An antibody binding this site had to cover greasy side chains while accommodating the charged and polar groups right beside them. On the target, small ubiquitin-related modifier 8 isoform X1 from Rubiaceae, a helix mixed lysines and a glutamine with hydrophobic residues, flanked by strands and a loop bearing a phenylalanine. All structures and binding effects described here were computed, not measured.

The target sequence: MSANGGESTASIEMEKSKVTESTVAIKVTSQDGKETFFRIRRESQMKKLLIAYCQKFFLNYQTTRFFYEGDYFNHNKTPNELGMEDDVLIECLVEQLGGGGMSSSPKMAD

The starting antibody Fv: VH: QVQLVQSGAEVKKPGSSVKVSCKASGGTFDSYIISWVRQAPGQGLEYLGWINMLSGYTKYNEKFKGRVTITADKSTSTAYMELSSLRSEDTAVYYCARETDDPFDLDFYFAYWGQGTMVTVSS VL: DVVMTQSPLSLPVTLGQPASISCRSSQSVTVDDELNFLYWFQQRPGQSPRRLIYKASNRSSGVPDRFSGSGSGTDFTLKISRVEAEDVGVYYCMQFLYGPPTFGQGTKLEIK

Modelled complex:
């Protein structure tokens, strides 16, 4: 949760505690154990974060699987709707599909 | 206040390599993405790859995998892009760009751009 | 890779007149029939690119409201309602639903 930790900046202290309370820290762990950290608003749909993750790693969102507490979840839900507190862990698994003719990049080779 | 300053123009011979630097300053976070994009004369923009400045993790456009190497020096906040086995079609302006300094803005890719580095490959 | 095709490639416009630039992707860049991963950049002569529009229709900070974007699926449009002298430059669309991000060839806007 340390990256983008929200509590660190001095120039924006006026609303720092409100921003921290209105957001959730989320760690996404890849199959190879790499960790990527996000902080999003509790009222934002999870799919926005998950798509941003896929963009960073050139993954096909439609064929990438994400798990919260060991289960699939509805990506249209917000952290609040999913009952997420802070320090959330999301696990990412990539299926071996061609992405339905999506990118010509060799998604499967990376 | 984020600023990206690149190294100066270079003239290279075919078959050689070039290494362009991009120094980032003015941000508030240590973990951020620097991307590399190039623009051949009279042509559009072409993505090369990115590096996370904190972790060192890289992701390349497969078109350039094997010829492009992106590295970072954390102590100087400087990213480097090296392109090897240069050809005349590699003549281009090479840009670095940085993701937003707002950790909650998931939509602001290519938020800050360096001034560009002209690389000319001529025989 | 997703191929982005712009038209026209050259766009001479009289000051004060509207301008319209088309961008077509080789595959849909829309999620849930609503989220459009299409971006527009402006590059003025001698300058680095800057982002004008994100997610097809949202203006970046500091972009005048005479710029607007629309479209979905594979077909997108950038409009300038009244072209000003400062609008001269090259405009690029970019998709970033699928990596790597890919750009159109550019449209050079000139004042007649």
């Amino acid at each position: 949760m340390s990256a983008n930790g929200g509590e660190s900046t001095a120039s924006i202290e006026m609303e720092k505690s409100k921003v921290t309370e209105s957001t959730v820290a989320i760690k996404v762990t890849s199959q190879d154990g790499k960790e990527t950290f996000f902080r999003i608003r509790r009222e934002s749909q999870m799919k926005k974060l998950l798509i941003a993750y896929c963009q960073k790693f050139f993954l096909n969102y439609q064929t990438t699987r994400f798990f919260y507490e060991g289960d699939y979840f509805n990506h249209n839900k917000t952290p609040n709707e999913l009952g997420m507190e802070d320090d959330v862990l999301i696990e990412c698994l990539v299926e071996q599909l061609g992405g339905g003719g999506m990118s010509s990049s060799p998604k499967m080779a990376d | 206040q984020v600023q990206l300053v690149q190294s100066g123009a270079e003239v290279k011979k075919p078959g050689s390599s070039v290494k362009v630097s991009c120094k980032a300053s003015g941000g508030t976070f240590d973990s951020y993405i620097i991307s590399w994009v190039r623009q051949a004369p009279g042509q559009g923009l072409e993505y090369l790859g990115w590096i996370n400045m904190l972790s060192g993790y890289t992701k390349y456009n497969e078109k350039f995998k094997g010829r492009v190497t992106i590295t970072a020096d954390k102590s100087t906040s400087t990213a480097y892009m090296e392109l090897s086995s240069l050809r005349s079609e590699d003549t281009a302006v090479y840009y670095c760009a940085r993701e937003t300094d707002d950790p909650f803005d998931l939509d602001f890719y290519f938020a800050y751009w360096g001034q560009g580095t002209m690389v000319t490959v001529s025989s | 890779d997703v191929v982005m095709t712009q038209s026209p490639l050259s766009l001479p416009v009289t000051l004060g007149q509207p301008a319209s630039i088309s961008c077509r992707s080789s595959q849909s860049v829309t999620v849930d029939d609503e989220l459009n991963f299409l971006y527009w950049f402006q590059q003025r002569p001698g300058q680095s690119p800057r982002r004008l529009i994100y997610k097809a229709s949202n203006r970046s900070s500091g972009v005048p409201d005479r710029f607007s974007g629309s479209g979905s699926g594979t077909d997108f449009t950038l409009k300038i309602s009244r072209v000003e002298a400062e609008d001269v430059g090259v405009y690029y669309c970019m998709q970033f639903l699928y990596g790597p991000p890919t750009f159109g060839q550019g449209t050079k806007l000139e004042i007649k």

Numbering runs sequentially along each chain. Antibody residues are marked heavy or light, and unmarked residues belong to the target.

At the start, heavy Y47 and K59 and light F96, P100 and P101 surrounded target F58. Heavy W50, heavy L106 and light F37 lay against the helix, where K47 formed a salt bridge with light D32 and K56 formed one with heavy E99.

The first mutant, heavy F108I, was predicted to strengthen binding and became the running best. Neither side chain kept a steady hold on the target, although heavy K59 gained a contact with F57. The smaller residue may have let CDR-H3 settle differently, but the contacts did not establish a cause.

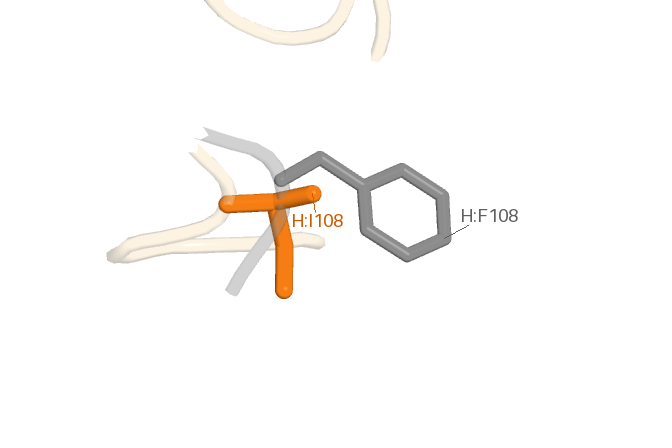
Heavy F108I, with the old side chain in gray and the new in orange; target residues, blue in other close-ups, are too distant to appear. These views use one predicted model apiece and draw its polar contacts as dashes; some don't hold up in repeat predictions, and the text doesn't count them.

With heavy Y57H and F104H, computed binding went down. Heavy H57 stayed against K34 and reached D110, but lost the tyrosine's hydrogen bond to the E35 backbone. Heavy H104 kept T23 and traded R39 for R41. The whole pose shifted, taking heavy L106 off F38. The smaller, more polar rings may have packed less well, though neither could be blamed alone.

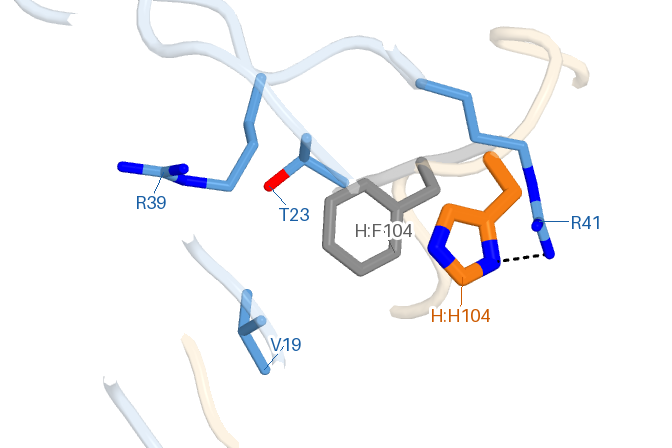
Heavy F104H beside target V19, T23, R39 and R41.

Heavy W50L with light V31W was predicted to be strongly deleterious. The complex could not be modelled reliably, leaving only the old contacts as clues. Heavy W50 had covered K56, F57 and F58 and hydrogen-bonded to the K56 backbone, which a leucine side chain cannot do. Light V31 had fitted against I51 and Y61, where tryptophan may have been too bulky.

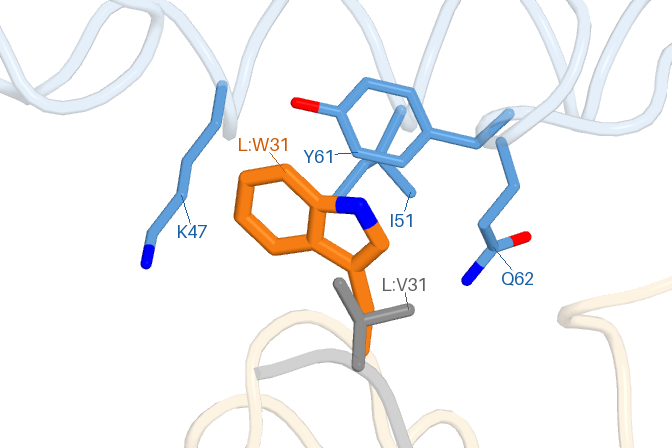
Light V31W overlaid on the earlier pose, with target K47, I51, Y61 and Q62.

Pairing light D32A with light P101W sent computed binding sharply down, with no dependable placement on the target. Alanine removed the charge that had paired with K47, while tryptophan replaced a compact, rigid ring next to F58. Either the missing salt bridge or crowding could have been responsible.

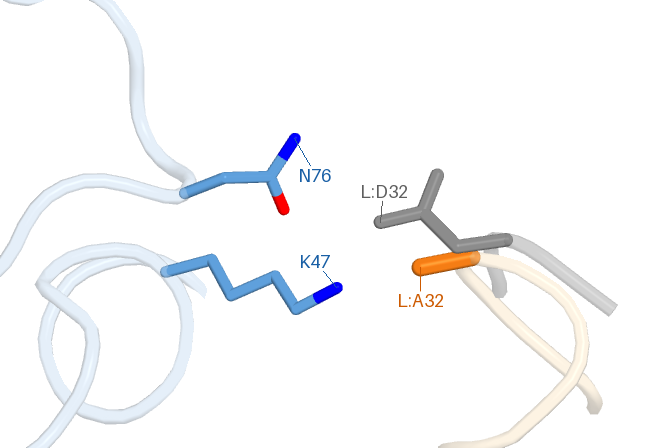
Light D32A overlaid on the earlier pose, with target K47 and N76.

Light D32T and F96W together were predicted to weaken binding greatly, and the bound arrangement was uncertain. Threonine, though polar, offered K47 no negative charge. Light F96 had rested against Q55 and F58 while its backbone hydrogen-bonded to Q55, so a larger ring might have disturbed both packing and bonding.

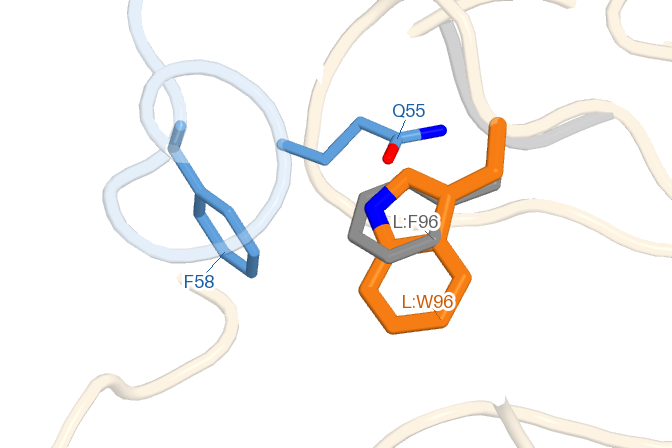
Light F96W overlaid on the earlier pose, with target Q55 and F58.

On its own, light P100W was predicted to be highly deleterious. The proline had formed part of the pocket around F58, and no convincing complex emerged with tryptophan there. This turn of CDR-L3 probably needed proline's small size, its backbone constraint, or both.

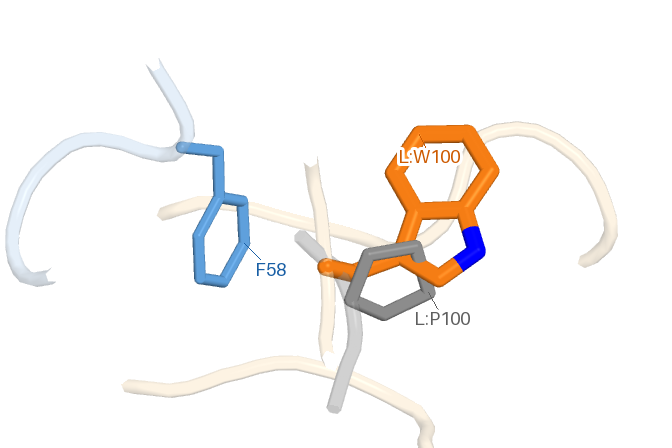
Light P100W next to target F58.

The mutant carrying heavy L106V and light P100L showed a steep fall in computed binding and gave no trustworthy pose. Heavy L106 had reached F38, L49 and A52, a hydrophobic patch between strand and helix that valine may have been too short to fill. Light P100L also took a proline away from F58, so the two effects could not be separated.

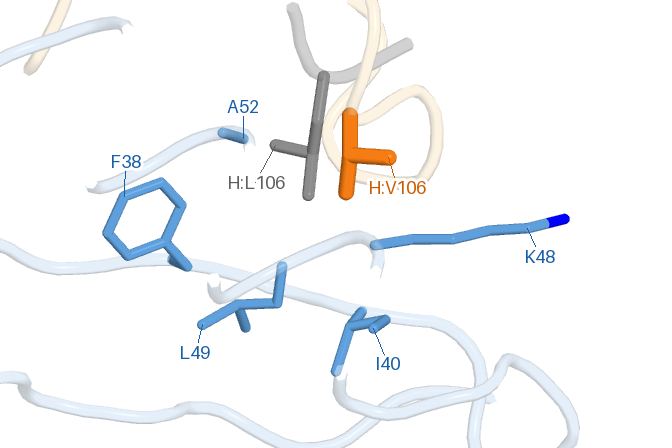
Heavy L106V among target F38, I40, K48, L49 and A52.

Heavy S31D with light Y98L was predicted to be beneficial, and both joined heavy F108I in the running best. Heavy D31 just grazed target F37, where serine had made no lasting contact. Light L98 lay against N60 as the tyrosine had, suggesting that an aromatic ring was unnecessary there. Heavy Y109 also gained contact with K56, but these modest changes did not clearly explain the gain.

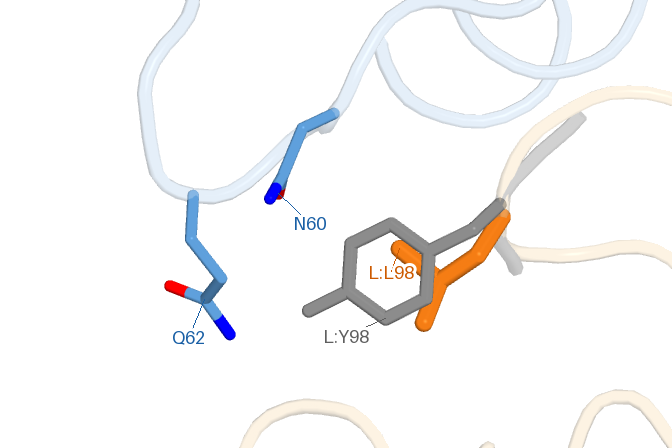
Light Y98L beside target N60 and Q62.

Heavy Y57A was predicted to be neutral and was not kept. Alanine gave up the tyrosine's packing against K34 and E35 and its hydrogen bond to the E35 backbone. Those contacts apparently contributed little overall, perhaps because water could satisfy these polar groups equally well.

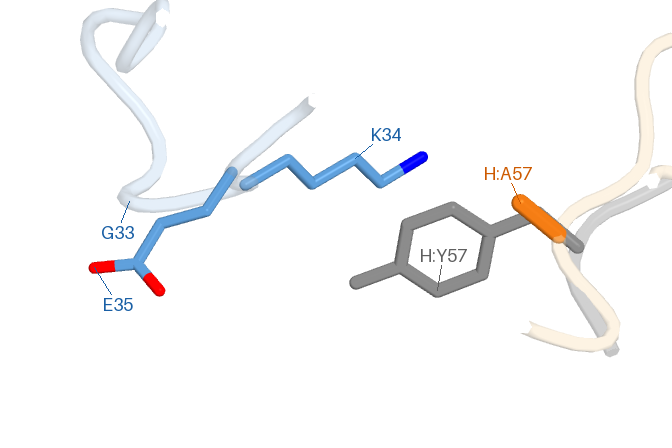
Heavy Y57A near target G33, K34 and E35.

Heavy F104E plus light V31L lowered computed binding. Heavy F104 had lain across T23, R39 and R41; glutamate lost R39 but formed a salt bridge with R41. Light L31 added I51 and Q62 to valine's contact with Y61, while heavy Y109 swapped its hydrogen bond from Q55 to the A52 backbone. New contacts were no guarantee of improvement, possibly because stripping water from a carboxylate can cost more than a salt bridge returns.

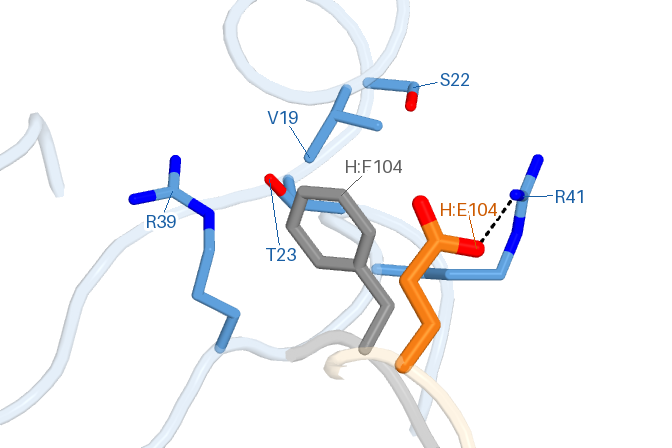
Heavy F104E with target V19, S22, T23, R39 and R41.

The single mutation light G99M was predicted to weaken binding severely. Glycine had only brushed F58, yet with methionine the antibody could not be placed with any certainty. Glycine permits tight spacing and unusual backbone angles, either of which may have mattered just ahead of the two CDR-L3 prolines.

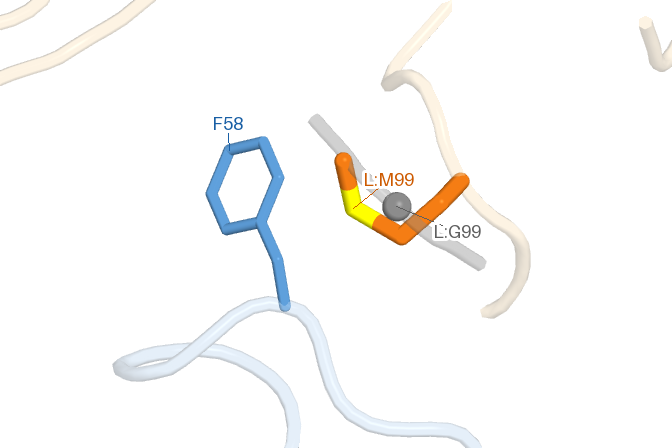
Light G99M next to target F58.

Combining light V31T and L98T drove computed binding far down. Light T31 lost valine's packing against Y61 and only skimmed Q62, while light T98 let go of N60. The K47 salt bridge passed from light D32 to light D33, and heavy Y109 again exchanged its Q55 hydrogen bond for one to A52. Since threonine is about the size of valine, added polarity was a plausible culprit, along with the shorter reach at light position 98.

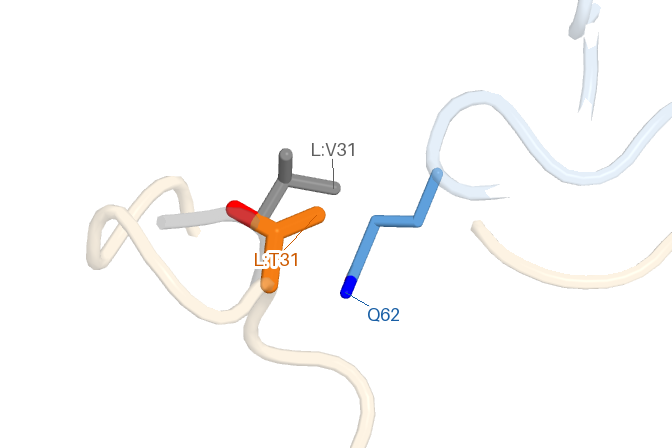
Light V31T near target Q62, with the earlier antibody overlaid on the new pose.

With heavy Y57Q and Y109N, computed binding went up, and this mutant became the running best. Heavy Q57 left K34 and E35 to hydrogen-bond with T36 and lie against F57. Heavy N109 gave up the tyrosine's contacts with Q55 and K56. Meanwhile, heavy I108 came against K56, whose salt bridge with heavy E99 disappeared. The rearranged fit seemingly outweighed those losses, although neither mutation was tested alone.

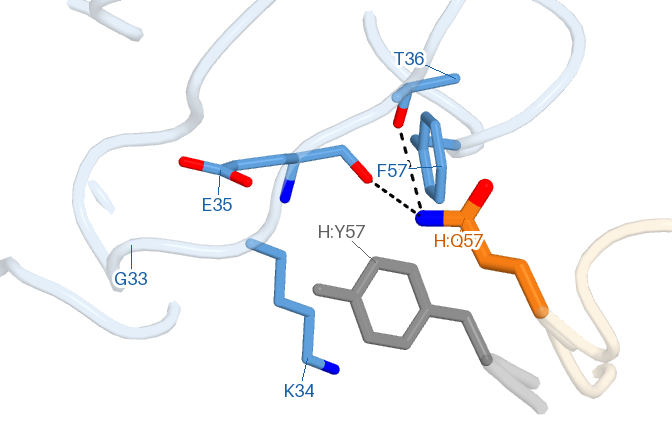
Heavy Y57Q with target G33, K34, E35, T36 and F57.

Heavy P103Y together with light F37V was predicted to be deleterious. Heavy Y103 settled against R39, which proline had scarcely reached. Light V37, however, lost the phenylalanine's contact with I51 and most of its contact with Q55. The hydrogen bond from heavy Q57 to T36 also vanished, and a new salt bridge between light E34 and K47 evidently did not compensate.

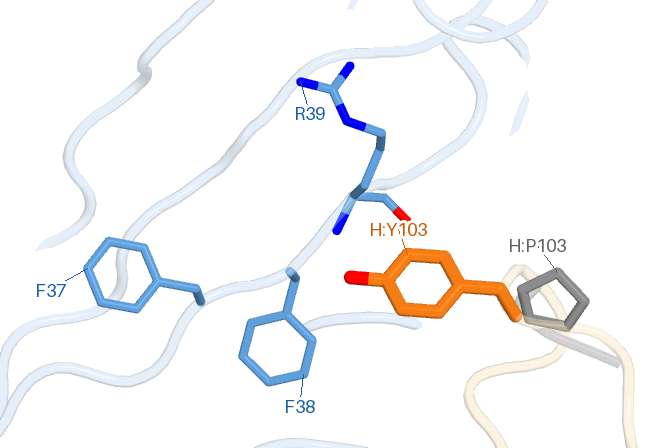
Heavy P103Y beside target F37, F38 and R39.

Heavy K59N and I108L left computed binding about level, so the running best stood. Heavy N59 retained F57 and F58 and added a hydrogen bond to the K56 backbone. Heavy L108 lost isoleucine's packing against K56 and its backbone hydrogen bond to Q55. Gains and losses may have cancelled, or both may have been small.

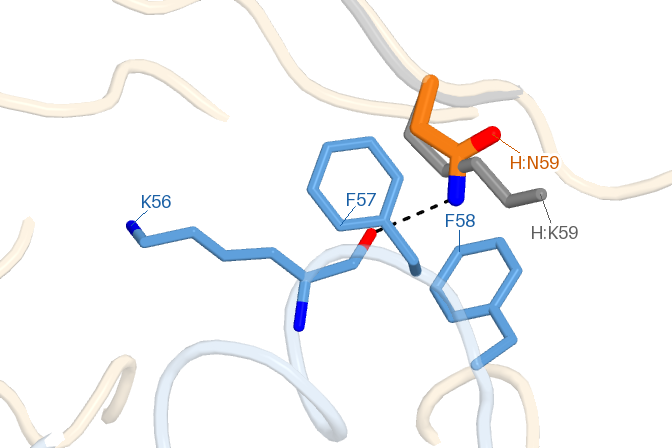
Heavy K59N with target K56, F57 and F58, the earlier antibody overlaid on the new pose.

Heavy P103Y alone was predicted to be neutral and was not carried forward. Tyrosine turned a glancing contact with R39 into a fuller one and also reached M1, to no apparent benefit. This pointed to light F37V as the likely cause of the earlier pair's decline.

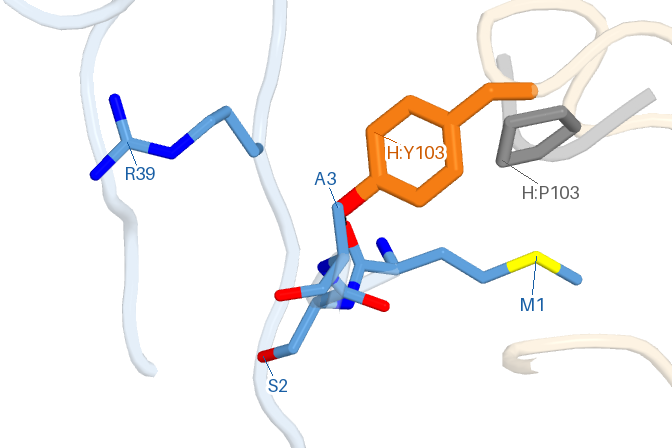
Heavy P103Y with target M1, S2, A3 and R39.

The best design overall carried heavy S31D, Y57Q, F108I and Y109N with light Y98L, and was predicted to bind far more strongly than the start.

Its sequence: VH: QVQLVQSGAEVKKPGSSVKVSCKASGGTFDDYIISWVRQAPGQGLEYLGWINMLSGQTKYNEKFKGRVTITADKSTSTAYMELSSLRSEDTAVYYCARETDDPFDLDINFAYWGQGTMVTVSS VL: DVVMTQSPLSLPVTLGQPASISCRSSQSVTVDDELNFLYWFQQRPGQSPRRLIYKASNRSSGVPDRFSGSGSGTDFTLKISRVEAEDVGVYYCMQFLLGPPTFGQGTKLEIK

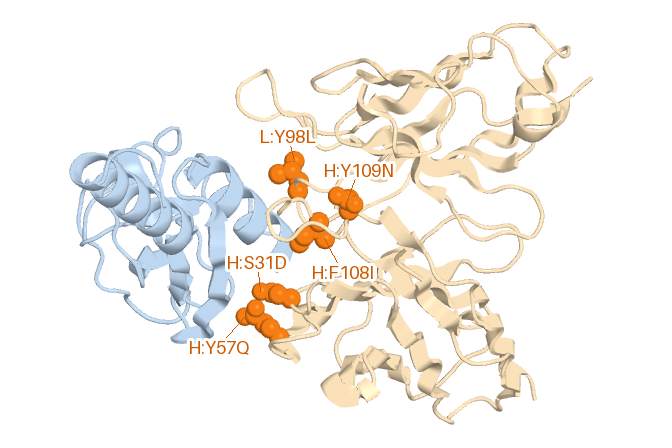
The final complex, with the target in pale blue, the antibody in pale orange and side chains changed from the start as orange spheres.

The predictions favored a snug enclosure for target F58, built from heavy Y47 and K59 and light F96, P100 and P101. Bulk at light G99 or P100 was the clearest thing to avoid, since a single mutation at either sharply reduced computed binding.

Along the helix and its neighboring strands and loop, they favored aromatic rings at heavy W50, heavy F104 and light F37, aliphatic side chains at heavy L106, heavy I108, light V31 and light L98, and an acid at light D32 facing K47. Most of those preferences rested on paired mutations and were correspondingly less certain. In the best model, Q55 was hydrogen-bonded by heavy D107 and the backbones of heavy I108 and light F96, and T36 by heavy Q57. Overall, the predictions favored keeping this close, largely nonpolar fit over trading it for polar side chains or chasing extra contacts at the rim.